# A minibinder for an NlpE-like protein from Zeaxanthinibacter

Target sequence: MQQKYSMSPRKISSLLIAGLMILITACREKPMEQQQENAKEFPEANYCFRKIRFHPADSSRQDVLRMSLTVIGDSVVGSYNWLPFEKDARRGILRGIRKDSGLQLTYFFMQEGGYDTADLSVILRDGKAVIEGGEPSLGLSAVLEQVSCLE

Starting binder sequence: MEEKFQEKRYKIMEKFIDILAEYNPDFAEIVRELYELLKRKGKFTEEYFKFFMEILVEKLLIAISSQQ

Structure prediction before any mutation:
């Protein structure tokens, strides 16, 4: 019930509410946009993708690469995490736009106490996310399988 | 002068992260860790503030909409 933080200036709260209402209204065009929406490579939805690599000599050692995305209109937000077995993870967030040919995203991430950004593209091909971008030495490019977001 | 606006940006960021953590704690934690890292290094710029705020607002809209 603690309203200490909601005691922040009403002006800020009002601007936030107004911004939310504008966004909701912009997404309500139905008949023609629904057909055009279904034809897009990334229709509005939540998407989850995963790639598991195991150590050949020890299948209990697994490196997991996960991406999750939410597409609302042409806006995209998500996360992209590399979770190696017992090593420092790379974790980060994605923000960008949906285009006719896929997604164009800014990836902002951290690893080993540092941070960086990279531009990534994502296309959906045969139930897989094909992720490309960043300097090759960063190892950001990958192909991930689509999985259920209910894990 | 710039420090005064920066303190407001910190307060706004922290409030939104806390709110999002009630709906999507895993995502909020990633944002918090990135934010704290930038803050410690003196690199939390206005451009980063705008970037994070757009993400936080969109994730909150998603969370609120899915609670129907």
């Amino acid at each position: 019930m603690q309203q200490k933080y909601s005691m922040s200036p009403r002006k800020i709260s009002s601007l936030l509410i107004a911004g939310l209402m504008i966004l909701i209204t912009a997404c309500r065009e139905k008949p023609m946009e629904q057909q055009q929406e279904n034809a897009k490579e990334f229709p509005e939805a939540n998407y989850c993708f995963r790639k598991i690599r195991f150590h050949p000599a020890d299948s209990s050692r697994q490196d997991v690469l996960r991406m999750s995305l939410t597409v609302i209109g042409d806006s995209v937000v998500g996360s992209y995490n590399w979770l190696p077995f017992e090593k420092d993870a790379r974790r980060g967030i994605l923000r960008g736009i949906r285009k006719d040919s896929g997604l164009q995203l800014t990836y902002f991430f951290m690893q080993e106490g540092g941070y960086d950004t990279a531009d990534l593209s994502v296309i959906l091909r045969d139930g897989k996310a094909v992720i490309e971008g960043g300097e090759p030495s960063l190892g950001l490019s990958a192909v991930l399988e689509q999985v259920s977001c209910l894990e | 002068m710039e420090e005064k606006f920066q303190e407001k940006r910190y307060k706004i960021m922290e409030k939104f992260i806390d709110i999002l953590a009630e709906y999507n704690p895993d995502f909020a934690e990633i944002v918090r860790e990135l934010y704290e890292l930038l803050k410690r290094k003196g690199k939390f710029t206005e451009e980063y503030f705008k970037f994070f705020m757009e993400i936080l607002v969109e994730k909150l809209l998603i969370a609120i909409s899915s609670q129907q």

The site on the NlpE-like protein consisted mostly of β-strands. The target's I93 and F108 formed a hydrophobic centre, with R91, M110 and Y115 toward one side and R95, V77, T70 and I72 toward the other. The 68-residue binder covered this surface with helices 2 and 3 and the loop between them.

All structures and binding outcomes here were computed, and none was measured. Each candidate was made from, and compared with, the best design at that point, called the parent.

## Helix 2 and the end of helix 3

The first candidate changed E to N at position 33, where the glutamate formed a salt bridge with the target's R91 and lay against M110. The predicted effect was strongly negative, and no reliable binding pose emerged. Asparagine is shorter and uncharged, so it probably could not replace the pairing with arginine.

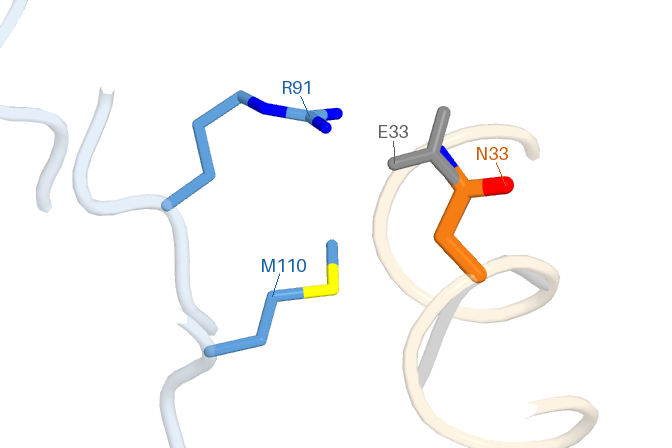
E to N at position 33 near the target's R91 and M110, with the old side chain gray, the new one orange and target residues blue. In every panel, a dashed line is a polar contact in that particular model; the description keeps to bonds found in a majority of the models.

Next came L to F at position 37. The leucine rested on the target's G113, G114 and Y115. This had a negative predicted effect and left the binder's placement uncertain. A rigid ring may have been too bulky so close to the target's backbone.

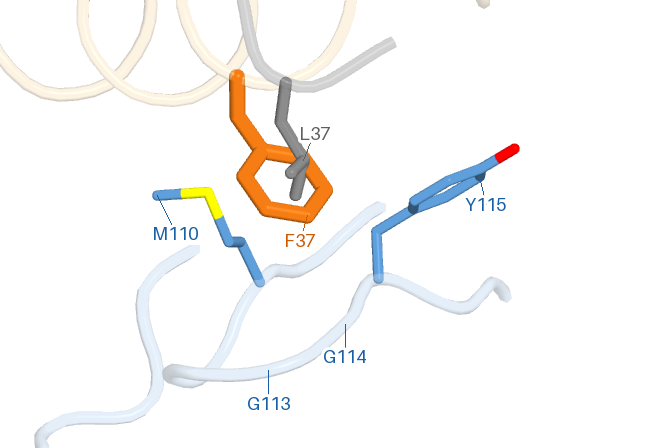
L to F at position 37, beside the target's M110, G113, G114 and Y115.

The mutation F to L at position 27 replaced a ring that covered the target's G78, S79 and I93. The predicted effect was sharply negative, with no dependable pose. Glycine and serine leave a shallow patch on a strand, which a flat ring probably covered better than a branched chain could.

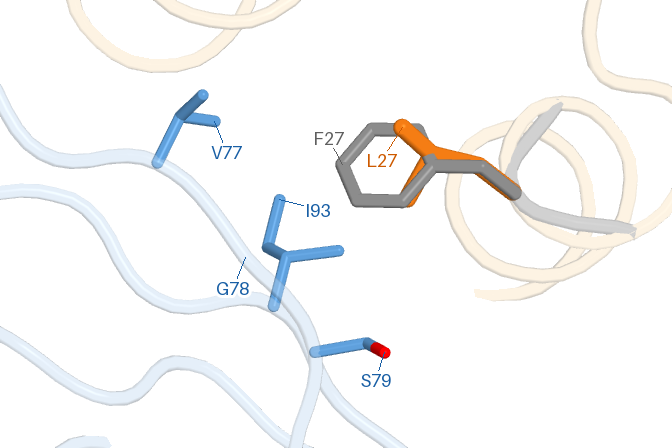
F to L at position 27, with the target's G78, S79 and I93.

Another candidate carried I to D at position 30, where the isoleucine packed against the target's G92 and I93. Its predicted effect was negative, and the complex could not be modelled with confidence. Burying a carboxylate against this nonpolar patch was likely costly, even with the target's R91 nearby.

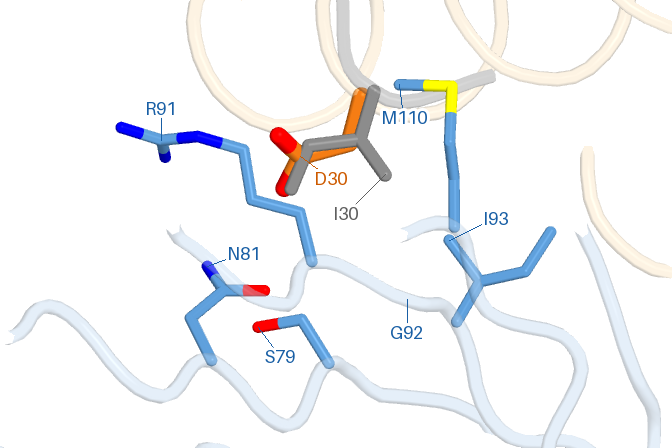
I to D at position 30, near the target's R91, G92 and I93.

Three mutations then came together: I to L at position 30, E to T at position 58 and I to V at position 62. In the parent, I30 touched the target's G92 and I93, E58 touched V77 and paired with R95, and I62 met T70 and I72. The predicted effect was strongly positive, and this candidate became the parent.

The new L30 added contact with the target's R91, T58 kept V77 without the salt bridge, and V62 retained only I72. Elsewhere, the binder's L34 reached the target's G92 and K59 gained a hydrogen bond to T70, while V31 drew back from I93 and L37 from G114. The helices may have settled more comfortably onto the strands, but no single mutation could be credited.

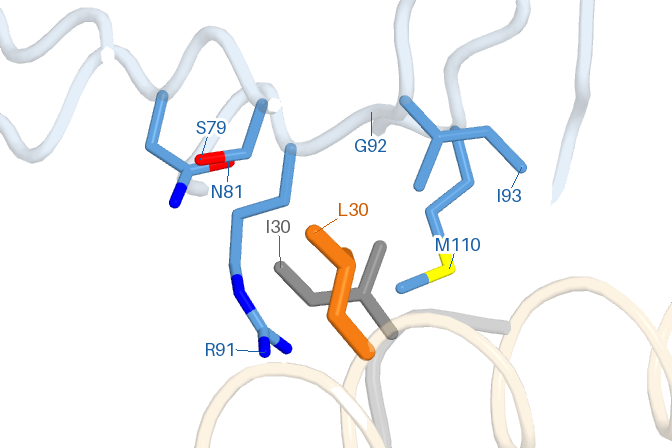
I to L at position 30, with the target's R91, G92 and I93.

## The hydrophobic centre and its edges

The mutation F to A at position 51 removed a ring that spanned the target's I93, R95, T106 and F108. A large negative effect was predicted, and no convincing pose remained. A methyl group presumably left a cavity in the middle of the interface.

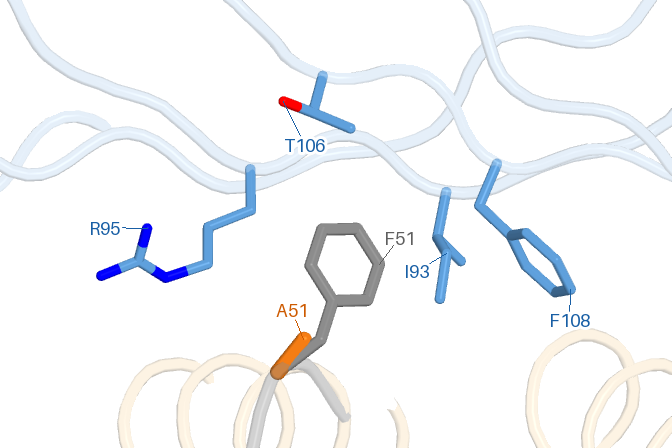
F to A at position 51, among the target's I93, R95, T106 and F108.

One candidate combined L to H at position 38, K to V at position 43 and E to Q at position 54. L38 had packed on the target's F108 and Y115, K43 on Y115, and E54 had formed a salt bridge with R95. Together their predicted effect was strongly negative. All three new residues kept the same partners, although Q54 offered R95 a neutral hydrogen bond. The weaker pairing or a polar histidine among the aromatics could have been responsible, but the mutations were not separated.

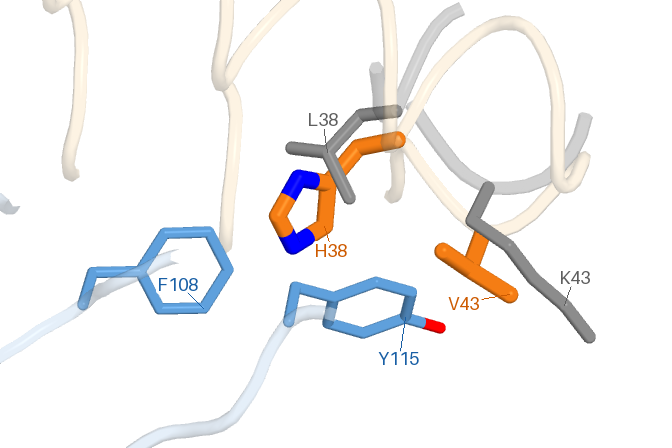
L to H at position 38 and K to V at position 43, beside the target's F108 and Y115.

With I to Y at position 55, the mutation fell on a residue nestled among the target's V77, I93 and R95. The predicted effect was heavily negative, and the pose became unreliable. Tyrosine was probably too long for that space, and its hydroxyl would have needed a polar partner.

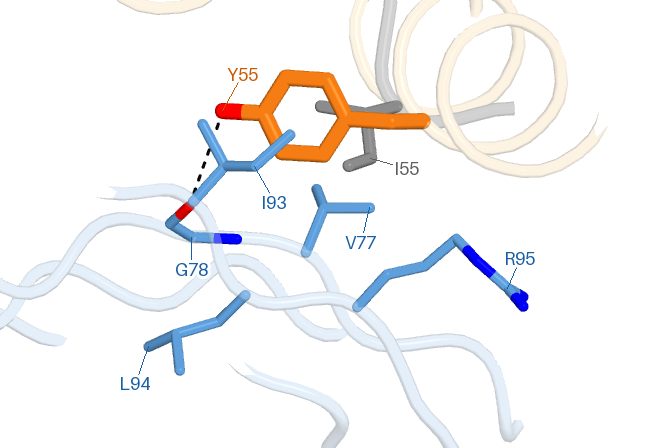
I to Y at position 55, near the target's V77, I93 and R95.

A further candidate made F to L at position 51, again replacing the ring over the target's I93, R95, T106 and F108. Its predicted effect was strongly negative, without a trustworthy pose. Taken with the alanine result, this suggested that hydrophobicity alone was insufficient and that the ring's size and flat shape mattered.

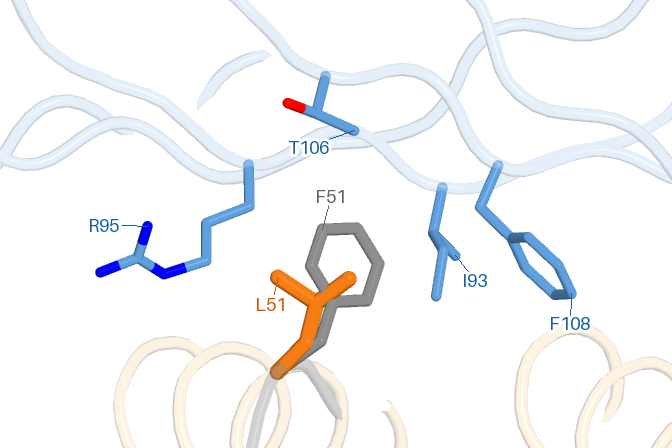
F to L at position 51, with the target's I93, R95, T106 and F108.

## Across both helices

The next candidate had V to S at position 31, E to Y at position 33 and T to M at position 58. V31 only grazed the target's I93, E33 engaged R91 and M110, and T58 sat on V77. The predicted effect was very negative.

S31 remained marginal, Y33 kept the target's M110 but lost R91, and M58 extended to I72 and S75 as well as V77. The binder's F27, L34 and V62 lost contact with the target's G78, G92 and I72, respectively. The missing salt bridge was a plausible cause, given the asparagine result, though methionine may also have displaced V62.

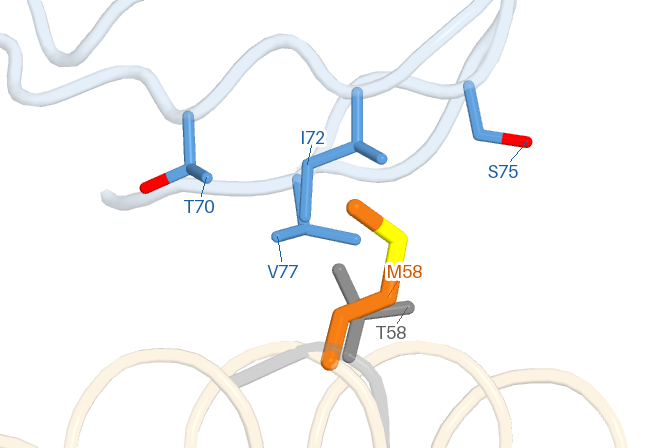
T to M at position 58, near the target's I72, S75 and V77.

Another combination was L to N at position 38, F to Y at position 52 and V to P at position 62. L38 had touched the target's F108 and Y115, F52 had touched I93 and F108, and V62 had touched I72. The prediction was a large negative effect, with no well-defined pose. Two mutations added polar groups to hydrophobic contacts and proline could have distorted helix 3, so any of them might have contributed.

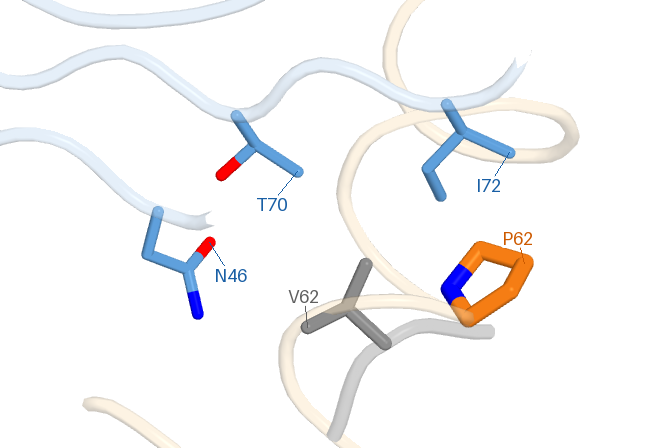
V to P at position 62, with the target's N46, T70 and I72.

The mutation L to M at position 34 altered a residue in contact with the target's G92, I93, F108, F109 and M110. The predicted effect was essentially neutral, and the parent was retained. Methionine kept all of these except F109, while the binder's L30 lost the target's G92 and I55 lost V77. A flexible hydrophobic chain of similar size apparently filled the space about as well.

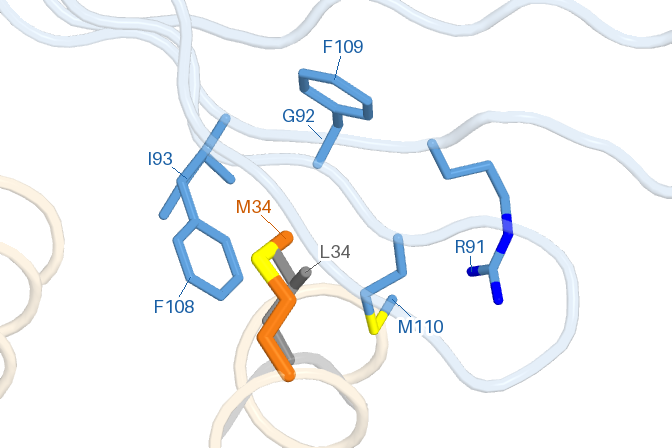
L to M at position 34, among the target's G92, I93, F108, F109 and M110.

Then came E to F at position 33, E to V at position 54 and V to Y at position 62. The glutamates had paired with the target's R91 and R95, respectively, and the valine had packed on I72. This set had a strongly negative predicted effect.

F33 lay on the target's M110 and Y115, but V54 only brushed V77, and Y62 scarcely reached N46 and C149. The binder's L34 also lost the target's F109, and K43 lost Y115. The new nonpolar contacts probably could not offset losing both salt bridges and the I72 packing.

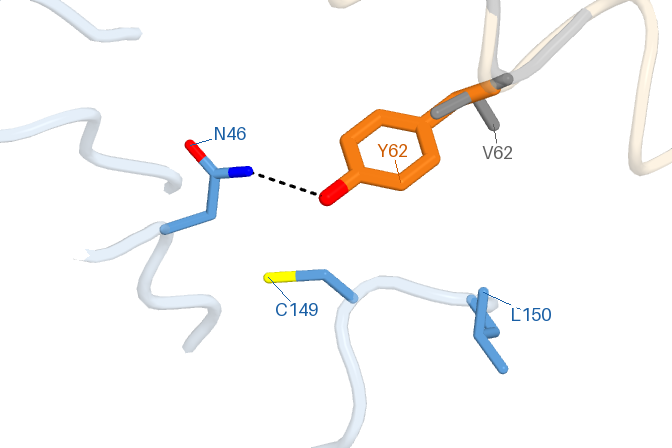
V to Y at position 62, near the target's N46, C149 and L150.

A single mutation, E to P at position 54, replaced the glutamate that lay along the target's R95 and paired with its charge. The effect was predicted to be strongly negative, and no credible pose was found. Proline removes both the charge and a backbone hydrogen bond, so helix damage may have compounded the lost pairing.

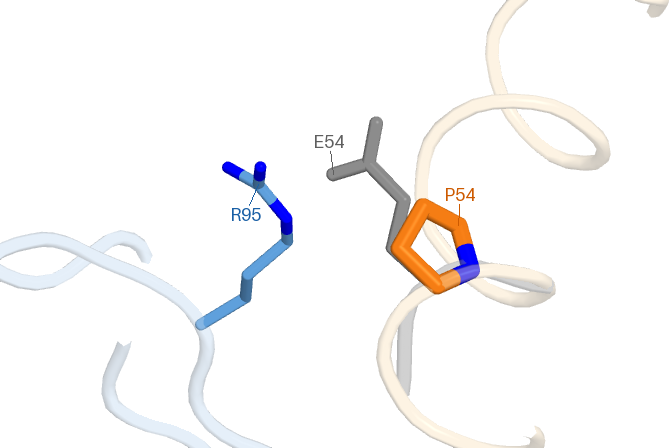
E to P at position 54, beside the target's R95.

## Around the target's I93 and Y115

The mutation L to A at position 30 shortened a side chain that covered the target's R91, G92 and I93. Its predicted effect was steeply negative, leaving the binding mode unresolved. Alanine was likely too small to reach across the hollow over the glycine.

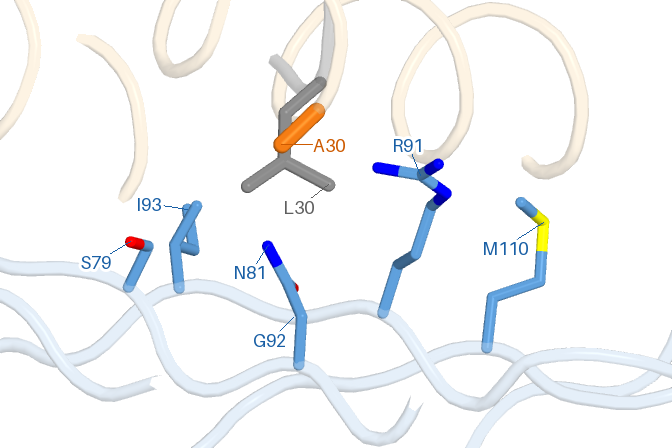
L to A at position 30, with the target's R91, G92 and I93.

In the following candidate, F to R at position 52 replaced a ring packed on the target's I93 and F108. The predicted effect was strongly negative, with no reliable placement of the binder. Arginine would have brought a charge into the hydrophobic centre, probably without a partner.

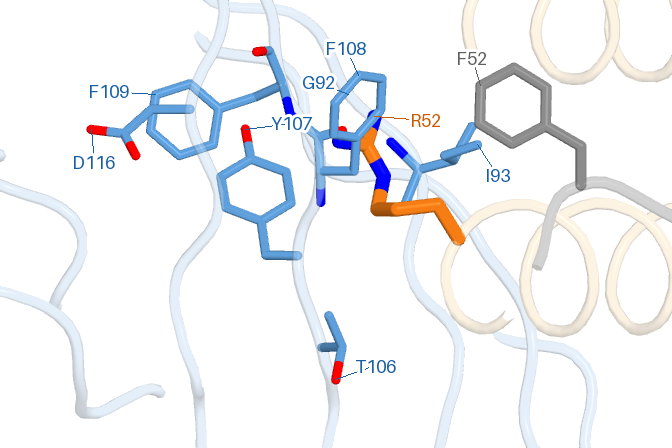
F to R at position 52, near the target's I93 and F108.

With L to F at position 30, the leucine over the target's R91, G92 and I93 gave way to a ring. A large negative effect was predicted. F30 kept those partners and the binder's Y48 gained the target's T117, but F27 lost G78 and S79, and L34 lost G92. The extra bulk seemed to push neighbouring residues off the strands, suggesting that this position suited a medium-sized aliphatic chain.

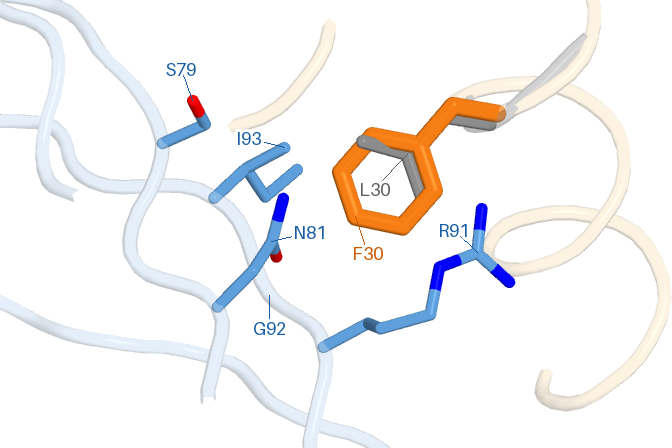
L to F at position 30, with the target's S79, R91, G92 and I93.

The mutation K to L at position 41 changed a lysine that lay against the target's Y115. The predicted effect was severely negative, and the pose was uncertain. Lysine can lay its long chain on a ring while keeping its charged tip in water or near backbone oxygens, which leucine could not mimic. That may explain the loss, though the single packing contact hardly accounted for its size.

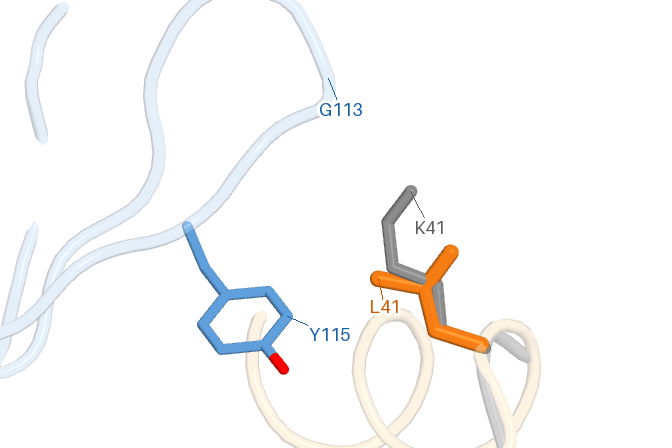
K to L at position 41, beside the target's G113 and Y115.

The mutation L to G at position 37 removed a side chain whose only partner in this parent was the target's Y115. The predicted effect was positive, and the candidate became the parent.

G37 had only a faint contact with the target's M110. The binder's L38 gained the target's M110 and I55 gained L94, while F27 lost I93, L30 lost G92 and E33 lost M110. Glycine usually destabilizes helices, but here less bulk may have let helix 2 sit better against the target's loop. The negative result with phenylalanine fitted that reading.

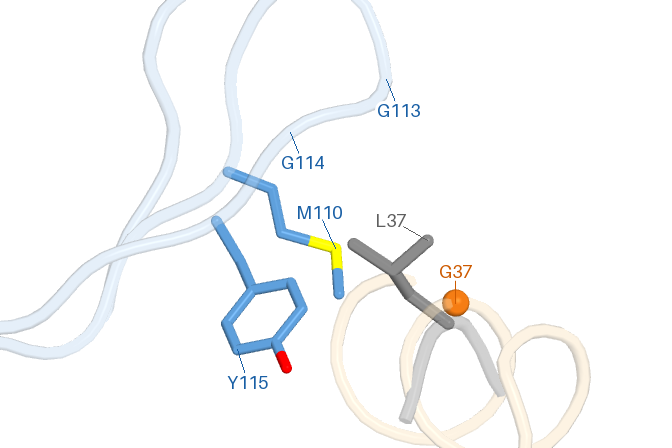
L to G at position 37, near the target's M110, G113, G114 and Y115.

## The resulting interface

The best design carried I to L at position 30, L to G at position 37, E to T at position 58 and I to V at position 62. Their combined predicted effect relative to the start was strongly positive, and the interface was modelled with confidence.

Final binder sequence: MEEKFQEKRYKIMEKFIDILAEYNPDFAELVRELYEGLKRKGKFTEEYFKFFMEILVTKLLVAISSQQ

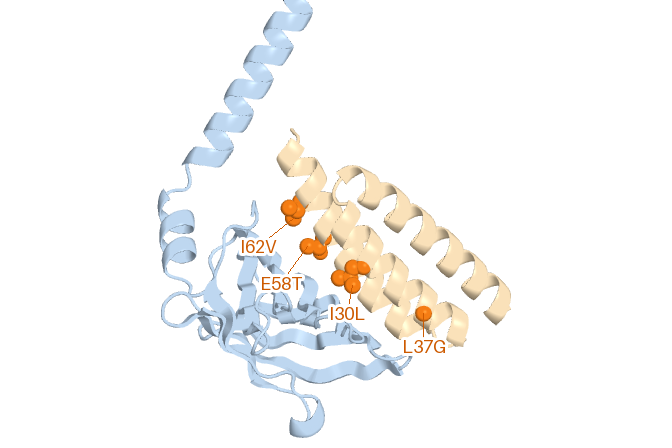
The whole final complex, with the target pale blue, the binder pale orange and side chains that differ from the start as orange spheres.

## What the target wanted from a binder

The predictions favored a closely fitted hydrophobic centre. The binder's F51 and F52 covered the target's I93 and F108, while F27 lay over G78 and S79. Medium-sized nonpolar chains suited the positions between them: leucine at 30, leucine or methionine at 34, and isoleucine at 55.

At the edges, the predictions favored the binder's E33 opposite the target's R91, and E54 opposite R95, although the charge at 54 was never tested apart from other mutations or proline. The binder's K41 packed on the target's Y115 and, in the final model, hydrogen-bonded to the backbone of G113, with glycine at binder position 37 leaving room nearby. Support for L38, K43, T58 and V62 came only from combined mutations.

The changes to avoid, by these predictions, were smaller replacements for the rings at 27 and 51, alanine at 30, and new rings at 30, 37 or 55. Charges on the hydrophobic patch, loss of the lysine at 41 or of either remaining salt bridge, and proline in helix 3 were also disfavored.